A binder at this site had to reconcile two kinds of chemistry. Helices and strands presented aliphatic and aromatic side chains that favor burial, but among them lay aspartates and arginines, which are costly to strip of water unless a polar partner takes its place. The target was a bacterial nucleotidyltransferase domain-containing protein, and the binder was a nanobody. All structures and all changes in binding described here came from computation, with nothing measured.

Target sequence: MKQLLHEKWLYNKFEMAAIKVPTIDKRKRIPQKAIDQVVQQIVEKFKPQKIILFGSYARGDFRRESDLDILVVMDTPLREIDQSLEIYRHLNVMFGLDLVVYTPEHLQERFDTQDWFVRDILKEGKVLYDAKTAKDRLATPVKRKSRFPKL

Starting nanobody, numbered sequentially like the target and not by an antibody scheme: QVQLVESGGGLVQAGDSLRLACAASGITLSIFSIGWFRQAPGKEREYIARIGRDGSSTYYADSVKGRYTISRDNAKNTAYLQMNSLKPEDTANYYCAANLNNLRSFKEEDFGYWGQGTQVTVSS

Here is the predicted structure of the unmutated complex.
């Protein structure tokens, strides 16, 4: 998948599927349409179980310069940080993005061991995508999904 | 392949200064927050400093606050740790580490890319 695309893929990505947003001084928030595009691209390529928004965007107290914080819950043969980097490299975003990957098992383990970071995400986070719910709704129209170019 | 390489360590006298560098390859460091850790002989590894992706937020442990300054030069794909007023108790192996996000996690396990370390020895 893989590293073969690093430089050429970045160039082609800017031409094909860039997620463009106004610069910080020209927007009040990262547009919801851009968030939807991030979710759709992750779902199409990486087949996560869930995507959870957290941090200031989930709480509603974001500022103009705030990063978007997302947790991607997925199975992976990679270390979680390596998987995060692969997803980040696939996305062509023009805004601050904090992308965290946990496997379901590791997420559960950190929750069970009272990790305050994980507990805050699960308490205050908003589910942006759930594969179980999405499968249950395959027969219904998708109303908010972006139709960005498929990869 | 992601690699972080520390440099700038060495033997110095108490009161001296050193500047450590953390050069990255295989990644663009600008998307990472960078942490510095140190481990003295026989002690647990200590998280001593962190800088956010754009340089706008920093953290320092009390043991080094006021003496150490973390910085980054994203154009050179490098982070730095300026260490002033060095003491014998600062003797340690110093590691840089990278985390893909700007979150306030201070757990060592949240840093997924690590250098091999550079030794700093401060004689009295």
């Amino acid at each position: 998948m893989k590293q073969l695309l690093h430089e050429k893929w970045l160039y082609n990505k800017f031409e094909m599927a860039a997620i463009k947003v106004p610069t910080i001084d020209k927007r009040k928030r990262i547009p919801q349409k851009a968030i939807d595009q991030v979710v759709q691209q992750i779902v199409e390529k990486f087949k996560p179980q869930k995507i959870i928004l957290f941090g200031s965007y989930a709480r509603g107290d974001f500022r103009r310069e705030s990063d978007l914080d997302i947790l991607v819950v997925m199975d992976t043969p990679l270390r979680e940080i390596d998987q995060s980097l692969e997803i980040y490299r696939h996305l062509n975003v023009m805004f601050g993005l904090d992308l965290v990957v946990y496997t379901p098992e590791h997420l559960q383990e950190r929750f069970d061991t009272q990790d305050w970071f994980v507990r805050d995400i699960l308490k205050e986070g908003k589910v942006l995508y759930d594969a179980k719910t999405a499968k249950d709704r395959l027969a219904t129209p998708v109303k908010r999904k972006s139709r960005f170019p498929k990869l | 392949q992601v690699q972080l390489v520390e440099s700038g360590g060495g033997l110095v006298q108490a009161g001296d200064s050193l500047r450590l560098a953390c050069a990255a390859s295989g990644i663009t460091l600008s998307i990472f927050s960078i942490g510095w850790f140190r481990q003295a002989p026989g002690k647990e590894r200590e998280y001593i400093a962190r800088i956010g992706r754009d340089g706008s937020s920093t953290y320092y442990a009390d043991s080094v606050k006021g003496r150490y300054t973390i910085s980054r030069d994203n154009a050179k794909n490098t982070a730095y740790l300026q260490m002033n007023s060095l003491k014998p108790e600062d003797t340690a192996n110093y590691y840089c580490a990278a985390n893909l996000n700007n979150l306030r996690s201070f757990k060592e396990e949240d840093f997924g890319y690590w250098g091999q370390g550079t030794q700093v020895t401060v004689s009295s």

The starting model leaned on the binder's CDR3 loop. Its L100 lay against the target's helical S84, L85 and Y88, and its L103 against the target's F54, D98 and F117. From CDR2, R53 formed salt bridges with the target's D67 and D98. Each step made one or more swaps in the incumbent, the best design up to that point.

Step 1 combined F32L in CDR1 with L100M and L103V in CDR3, and appeared to improve predicted binding. Methionine kept the leucine's helix contacts and added the target's I81. The smaller valine retained the target's F117 but let go of F54 and D98. Position 32 lost a faint touch on the target's L85, which the binder's I27 now met. No single swap could be credited, and all three entered the incumbent.

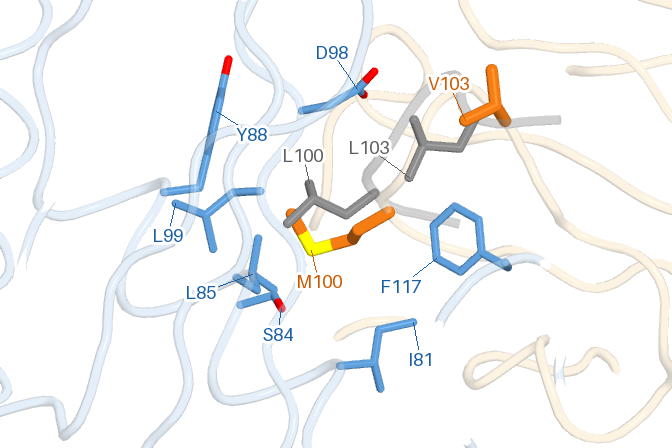
L100M and L103V, with old side chains in gray, new ones in orange, and target residues including I81, L85, Y88 and F117 in blue. Only one of the repeated predictions is pictured each time, with dashes for its possible hydrogen bonds; a bond that most other predictions lack is treated as absent in the text.

With R104K, F106L and G112N, all in CDR3, step 2 was predicted to hold the target far more weakly. No reliable binding pose emerged. The binder's R104 had rested on the target's W116 and F117, G112 had made a backbone hydrogen bond to the target's R79, and F106 had lacked a steady partner. Glycine permits backbone angles that most residues resist, so replacing it may have strained the loop, though either other swap could have been responsible.

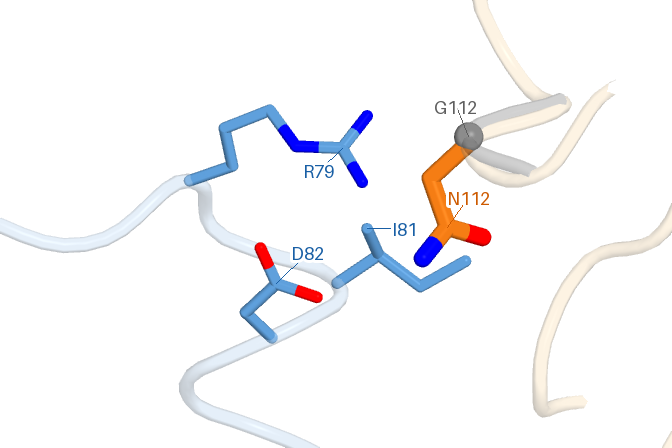
G112N, overlaid on the incumbent's pose, beside target R79, I81 and D82.

When N99Q was applied to CDR3 in step 3, predicted binding went up sharply. Both amides only grazed the target's I81, so direct contact did not explain the gain. The neighbors changed instead: the binder's M100 reached the target's V100, N101 hydrogen-bonded to D98, and N102 settled against F54, while R53 gave up a hydrogen bond to the target's L97 backbone. The extra methylene may have helped seat the loop. Q99 was carried forward.

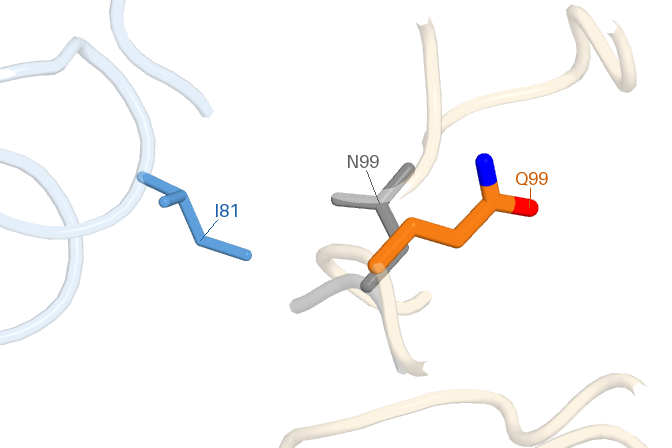
N99Q next to target I81.

Step 4 made M100L and V103L, restoring both original leucines, and predicted binding went down. The binder's L100 touched the target's L85 but missed V100. L103 also lost the target's V100 while recovering F54 and D98, and the binder's N102 came off F54. Leucine at 103 may have competed with N102 for that ring. The incumbent stayed.

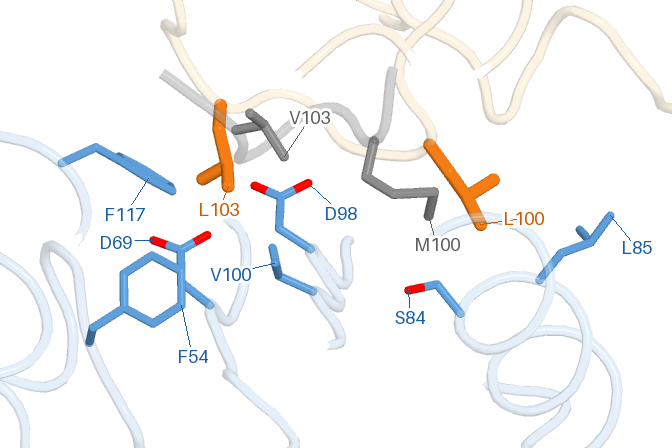
M100L and V103L among target F54, S84, L85, D98, V100 and F117.

M100L alone, in step 5, yielded a much looser binder in the prediction. Leucine again traded the target's V100 for L85, and the binder lost N102's contact with the target's L99 and S105's hydrogen bond to D115. Methionine's longer, unbranched chain probably spanned the gap from helix to strand better than leucine could. The contacts did not settle why the loss had been milder with V103L present.

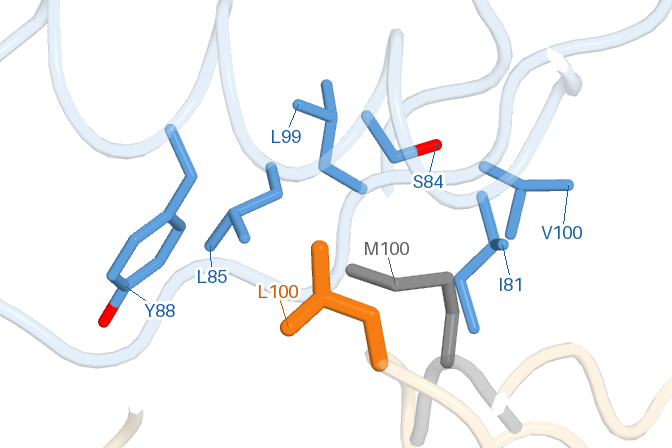
M100L with target I81, S84, L85, Y88, L99 and V100.

Once the binder took on R53Y, N102Y and G112W in step 6, its predicted engagement was severely impaired. The model found no convincing placement. Three aromatic rings had replaced the arginine that bridged two target aspartates, the asparagine that nestled against F54 and the D98 to V100 strand, and the glycine beside the target's R79. Lost charge pairing and crowding were both plausible causes.

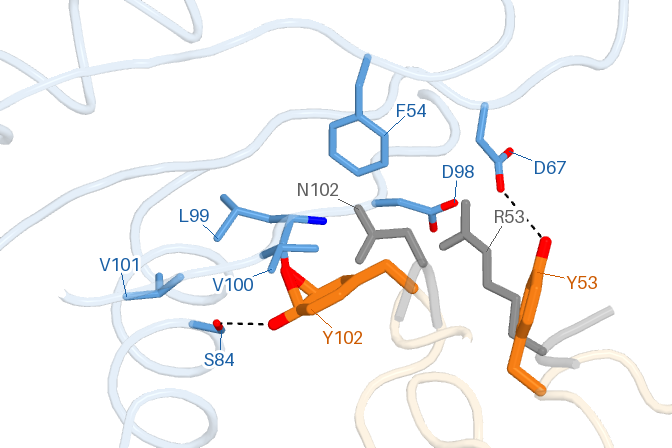
N102Y and R53Y near target F54, D67, D98, L99 and V100.

In step 7, M100L with R104K appeared to weaken predicted binding greatly. Leucine once more fell short of the target's V100, as now did the binder's N102 and V103. Lysine, lacking arginine's flat guanidinium group, only brushed the target's F117. Since M100L had caused a large loss by itself, the lysine's share remained unknown.

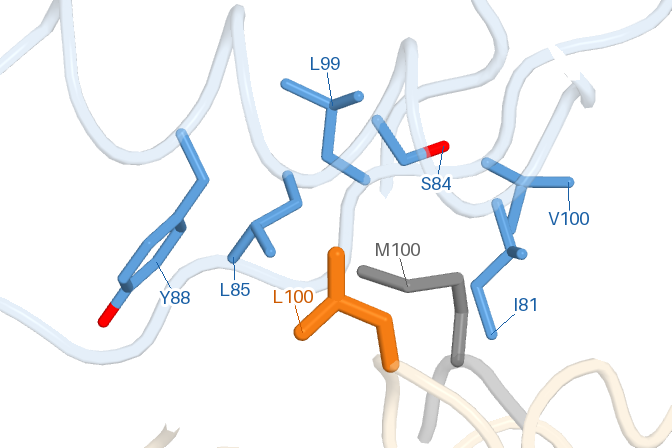
M100L facing target I81, S84, L85, Y88 and V100.

With the CDR3 swaps R104I, S105T and Y113L adopted in step 8, the target was expected to be held much more weakly. The variant had no dependable pose. In the incumbent, R104 lay on the target's F117, S105 hydrogen-bonded to D115, and Y113 both covered I81 and hydrogen-bonded to D82. Leucine could not offer tyrosine's hydroxyl, but that was only one possible cause.

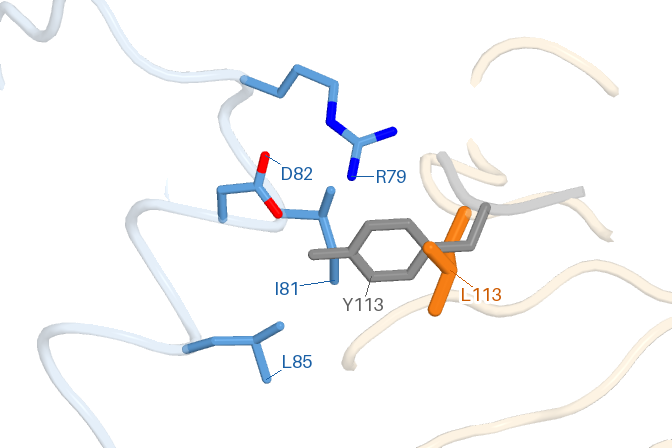
Y113L beside target R79, I81, D82 and L85.

When V103I was applied in step 9, predicted binding stayed about flat. Isoleucine met the same target residues as valine, V100 and F117, suggesting room for one more carbon on a beta-branched side chain. Elsewhere, the binder's R104 gained the target's W116, and R53 exchanged its salt bridge to D67 for a hydrogen bond to the L97 backbone. Valine was kept.

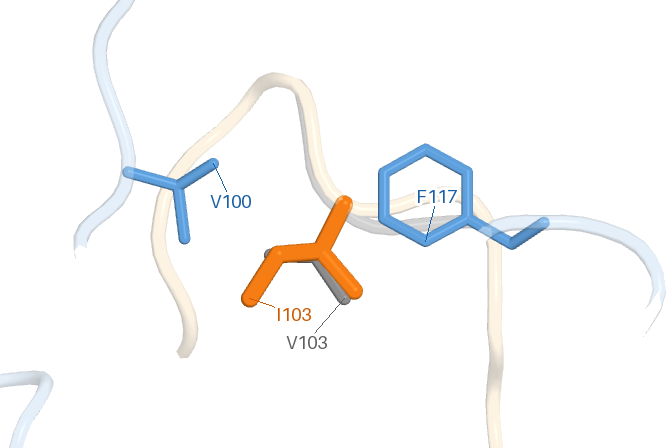
V103I against target V100 and F117.

Making N102I and D110E in CDR3, in step 10, sent predicted binding steeply down. The binder's E110 preserved the salt bridge to the target's R110. I102 still touched the target's F54, but lost the hydrogen bond to the D98 backbone and now lay against D69. The binder's V103 and S105 also lost the target's F117 and D115, respectively. A nonpolar group in place of a hydrogen-bonding amide seemed the likelier culprit, although it was not tested alone.

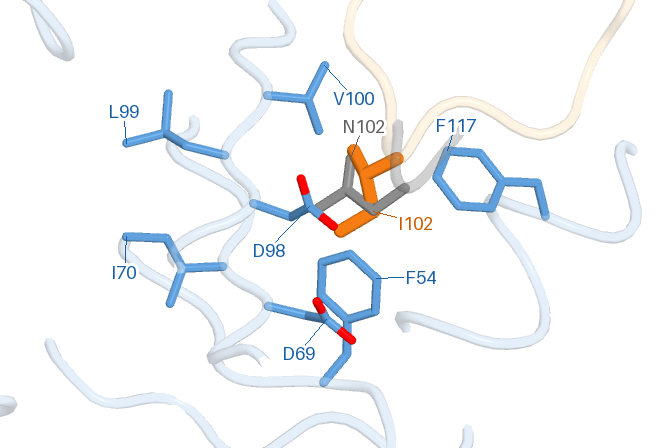
N102I among target F54, D69, D98, L99 and V100.

Step 11 joined G26E in CDR1 with R53N and S105K, and yielded a far looser binder in the model. Position 26 kept its backbone hydrogen bond to the target's R89. Short, neutral N53 lost both salt bridges and barely reached the target's D98. K105 lay on the target's F117 instead of bonding to D115, and the binder's M100 slipped off V100. The missing polar anchors offered a reasonable explanation.

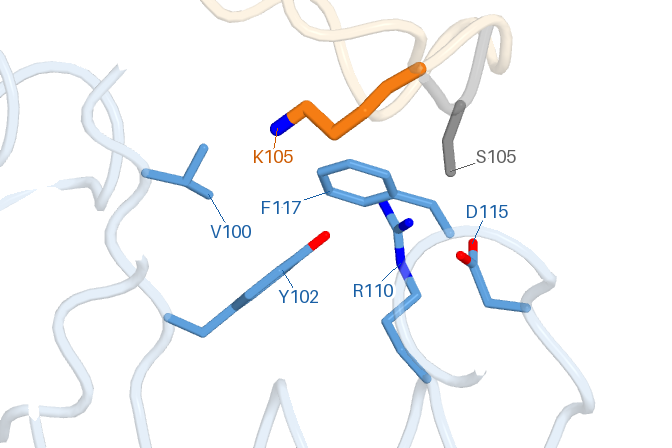
S105K near target R110, D115 and F117.

After the binder took on A98Y in CDR3 in step 12, its predicted engagement was impaired. Where alanine had scarcely touched the target's I81, tyrosine packed against I81 and L85. However, the binder's Y113 lost both I81 and its hydrogen bond to D82, and M100 lost the target's V100. The new ring seemed to displace an existing one, so its added contacts came at a price.

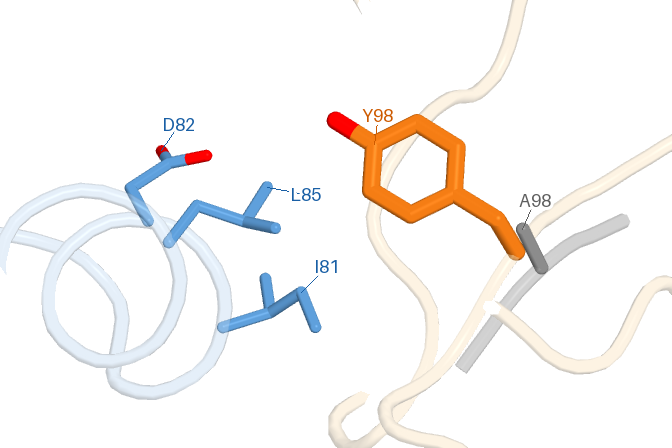
A98Y with target I81, D82 and L85.

In step 13, G26D and I27V in CDR1, together with S105Y, appeared to reduce predicted binding. The binder's D26 retained the backbone bond to the target's R89, while the shorter V27 only skimmed L85 and R89. Like lysine before it, Y105 swapped the hydrogen bond to the target's D115 for contact with F117, and M100 again left V100. This hinted that a small hydroxyl suited position 105, although both replacements had come with other swaps.

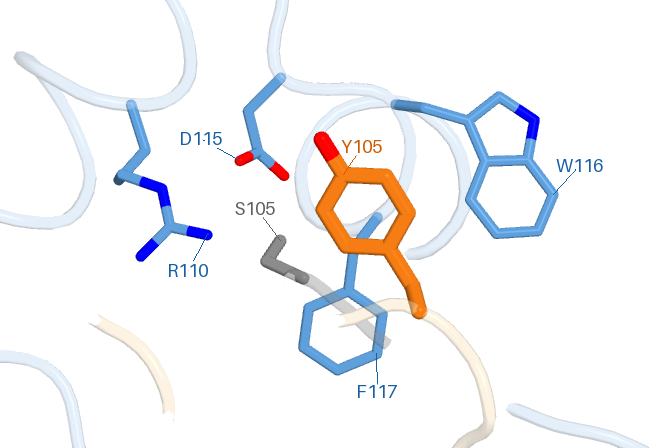
S105Y beside target R110, D115, W116 and F117.

With G26V and I31R adopted in CDR1 in step 14, the target was predicted to be held more tightly. V26 had no steady partner, so the bond to the target's R89 was gone. R31 stayed on the target's Y88 but left L85. Arginine can lie favorably against an aromatic ring while keeping its charge partly in water, yet the contacts alone did not account for the gain. Both swaps joined the incumbent.

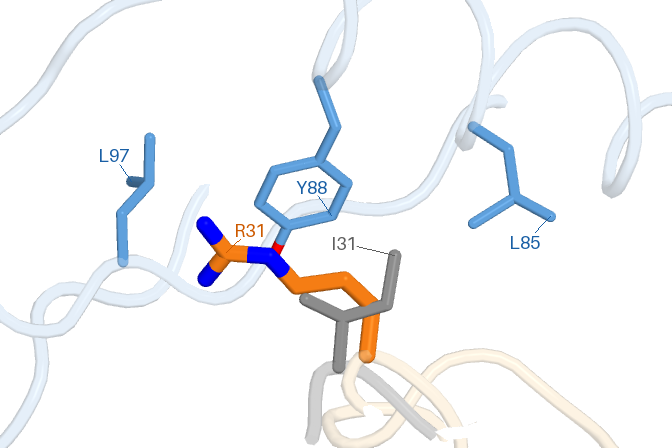
I31R with target L85, Y88 and L97.

When A98I, M100S and N102M were applied in step 15, predicted binding fell a long way. The binder's I98 packed against the target's I81, but S100 abandoned I81, S84, L85 and Y88, keeping only V100. M102 reached the target's D69 and F117 while forfeiting the hydrogen bond to the D98 backbone. The loop had probably lost too much of its grip on both helix and strand.

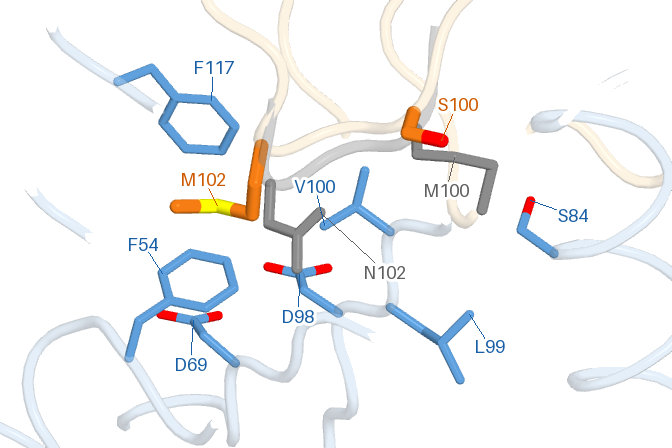
N102M and M100S among target F54, D69, S84, D98, V100 and F117.

Step 16 made A98V, N101V and N102E, and predicted binding dropped heavily. No trustworthy pose remained. Besides enlarging the alanine near the target's I81, these swaps removed two asparagines that had hydrogen-bonded to the target's D98. Glutamate might also have been repelled by the target's D69 and D98.

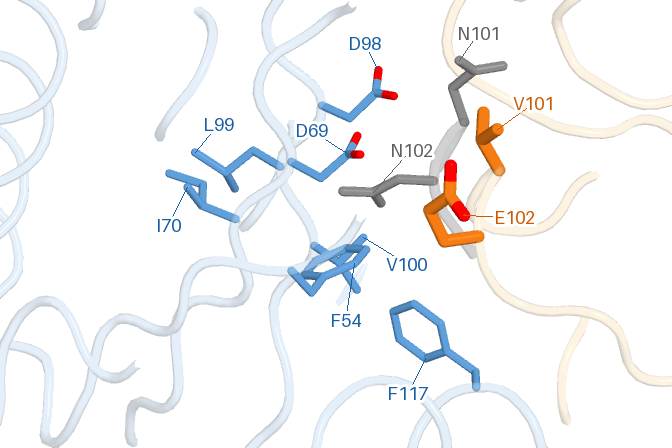
N102E and N101V near target F54, D69, D98 and V100.

A98D alone, in step 17, yielded a far looser predicted binder. It too could not be placed with confidence. Alanine had only grazed the target's I81, but a carboxylate in that nonpolar setting would probably be costly to desolvate and might disturb the loop. With tyrosine also unfavorable, position 98 seemed to call for something small and uncharged.

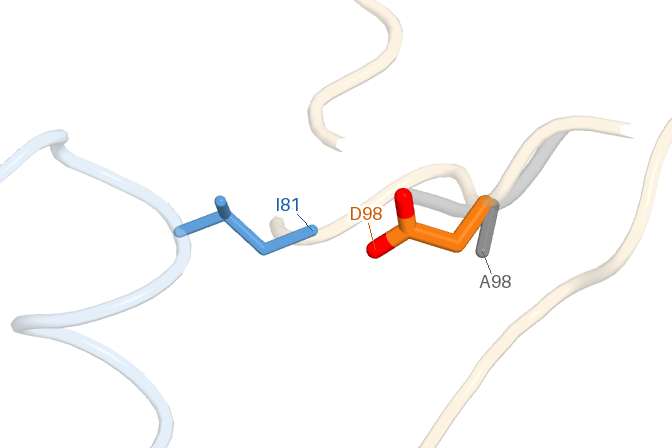
A98D, overlaid on the incumbent's pose, next to target I81.

The best design overall was that of step 14, carrying G26V, I31R, F32L, N99Q, L100M and L103V. It was predicted to bind far better than the starting nanobody, with a confidently modelled interface.

Final sequence: QVQLVESGGGLVQAGDSLRLACAASVITLSRLSIGWFRQAPGKEREYIARIGRDGSSTYYADSVKGRYTISRDNAKNTAYLQMNSLKPEDTANYYCAAQMNNVRSFKEEDFGYWGQGTQVTVSS

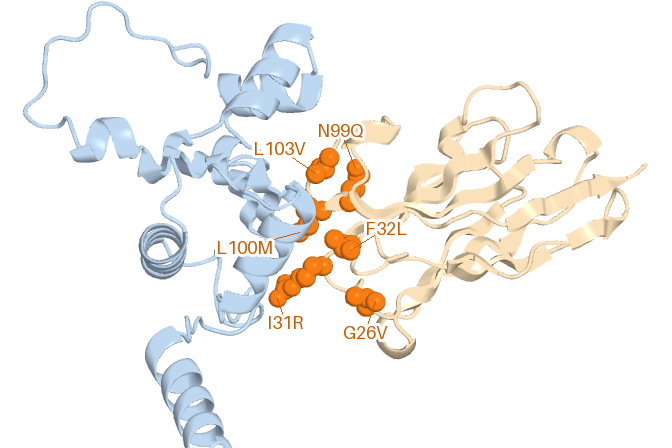
The final complex, with the target in pale blue, the binder in pale orange, and side chains differing from the start as orange spheres.

The predictions favored a binder that met this target mainly through CDR3. The single swaps argued most clearly for glutamine at 99, a flexible methionine at 100 linking the target's I81 to Y88 helix with its V100, and a small neutral residue at 98. Valine or isoleucine served about equally at 103, against the target's V100 and F117.

Evidence from combined swaps, which was less certain, favored keeping the polar partners: the binder's R53 for the target's D67 and D98, N101 and N102 for D98, S105 for D115, and Y113 for D82. The best model also kept the binder's R104 on the target's W116 and F117, its D110 paired with R110, and its G112 bonded to R79, and placed R31 on Y88. The predictions discouraged leucine at 100, a large ring or an acid at 98 and, more tentatively, trading established hydrogen bonds and salt bridges for extra nonpolar contact.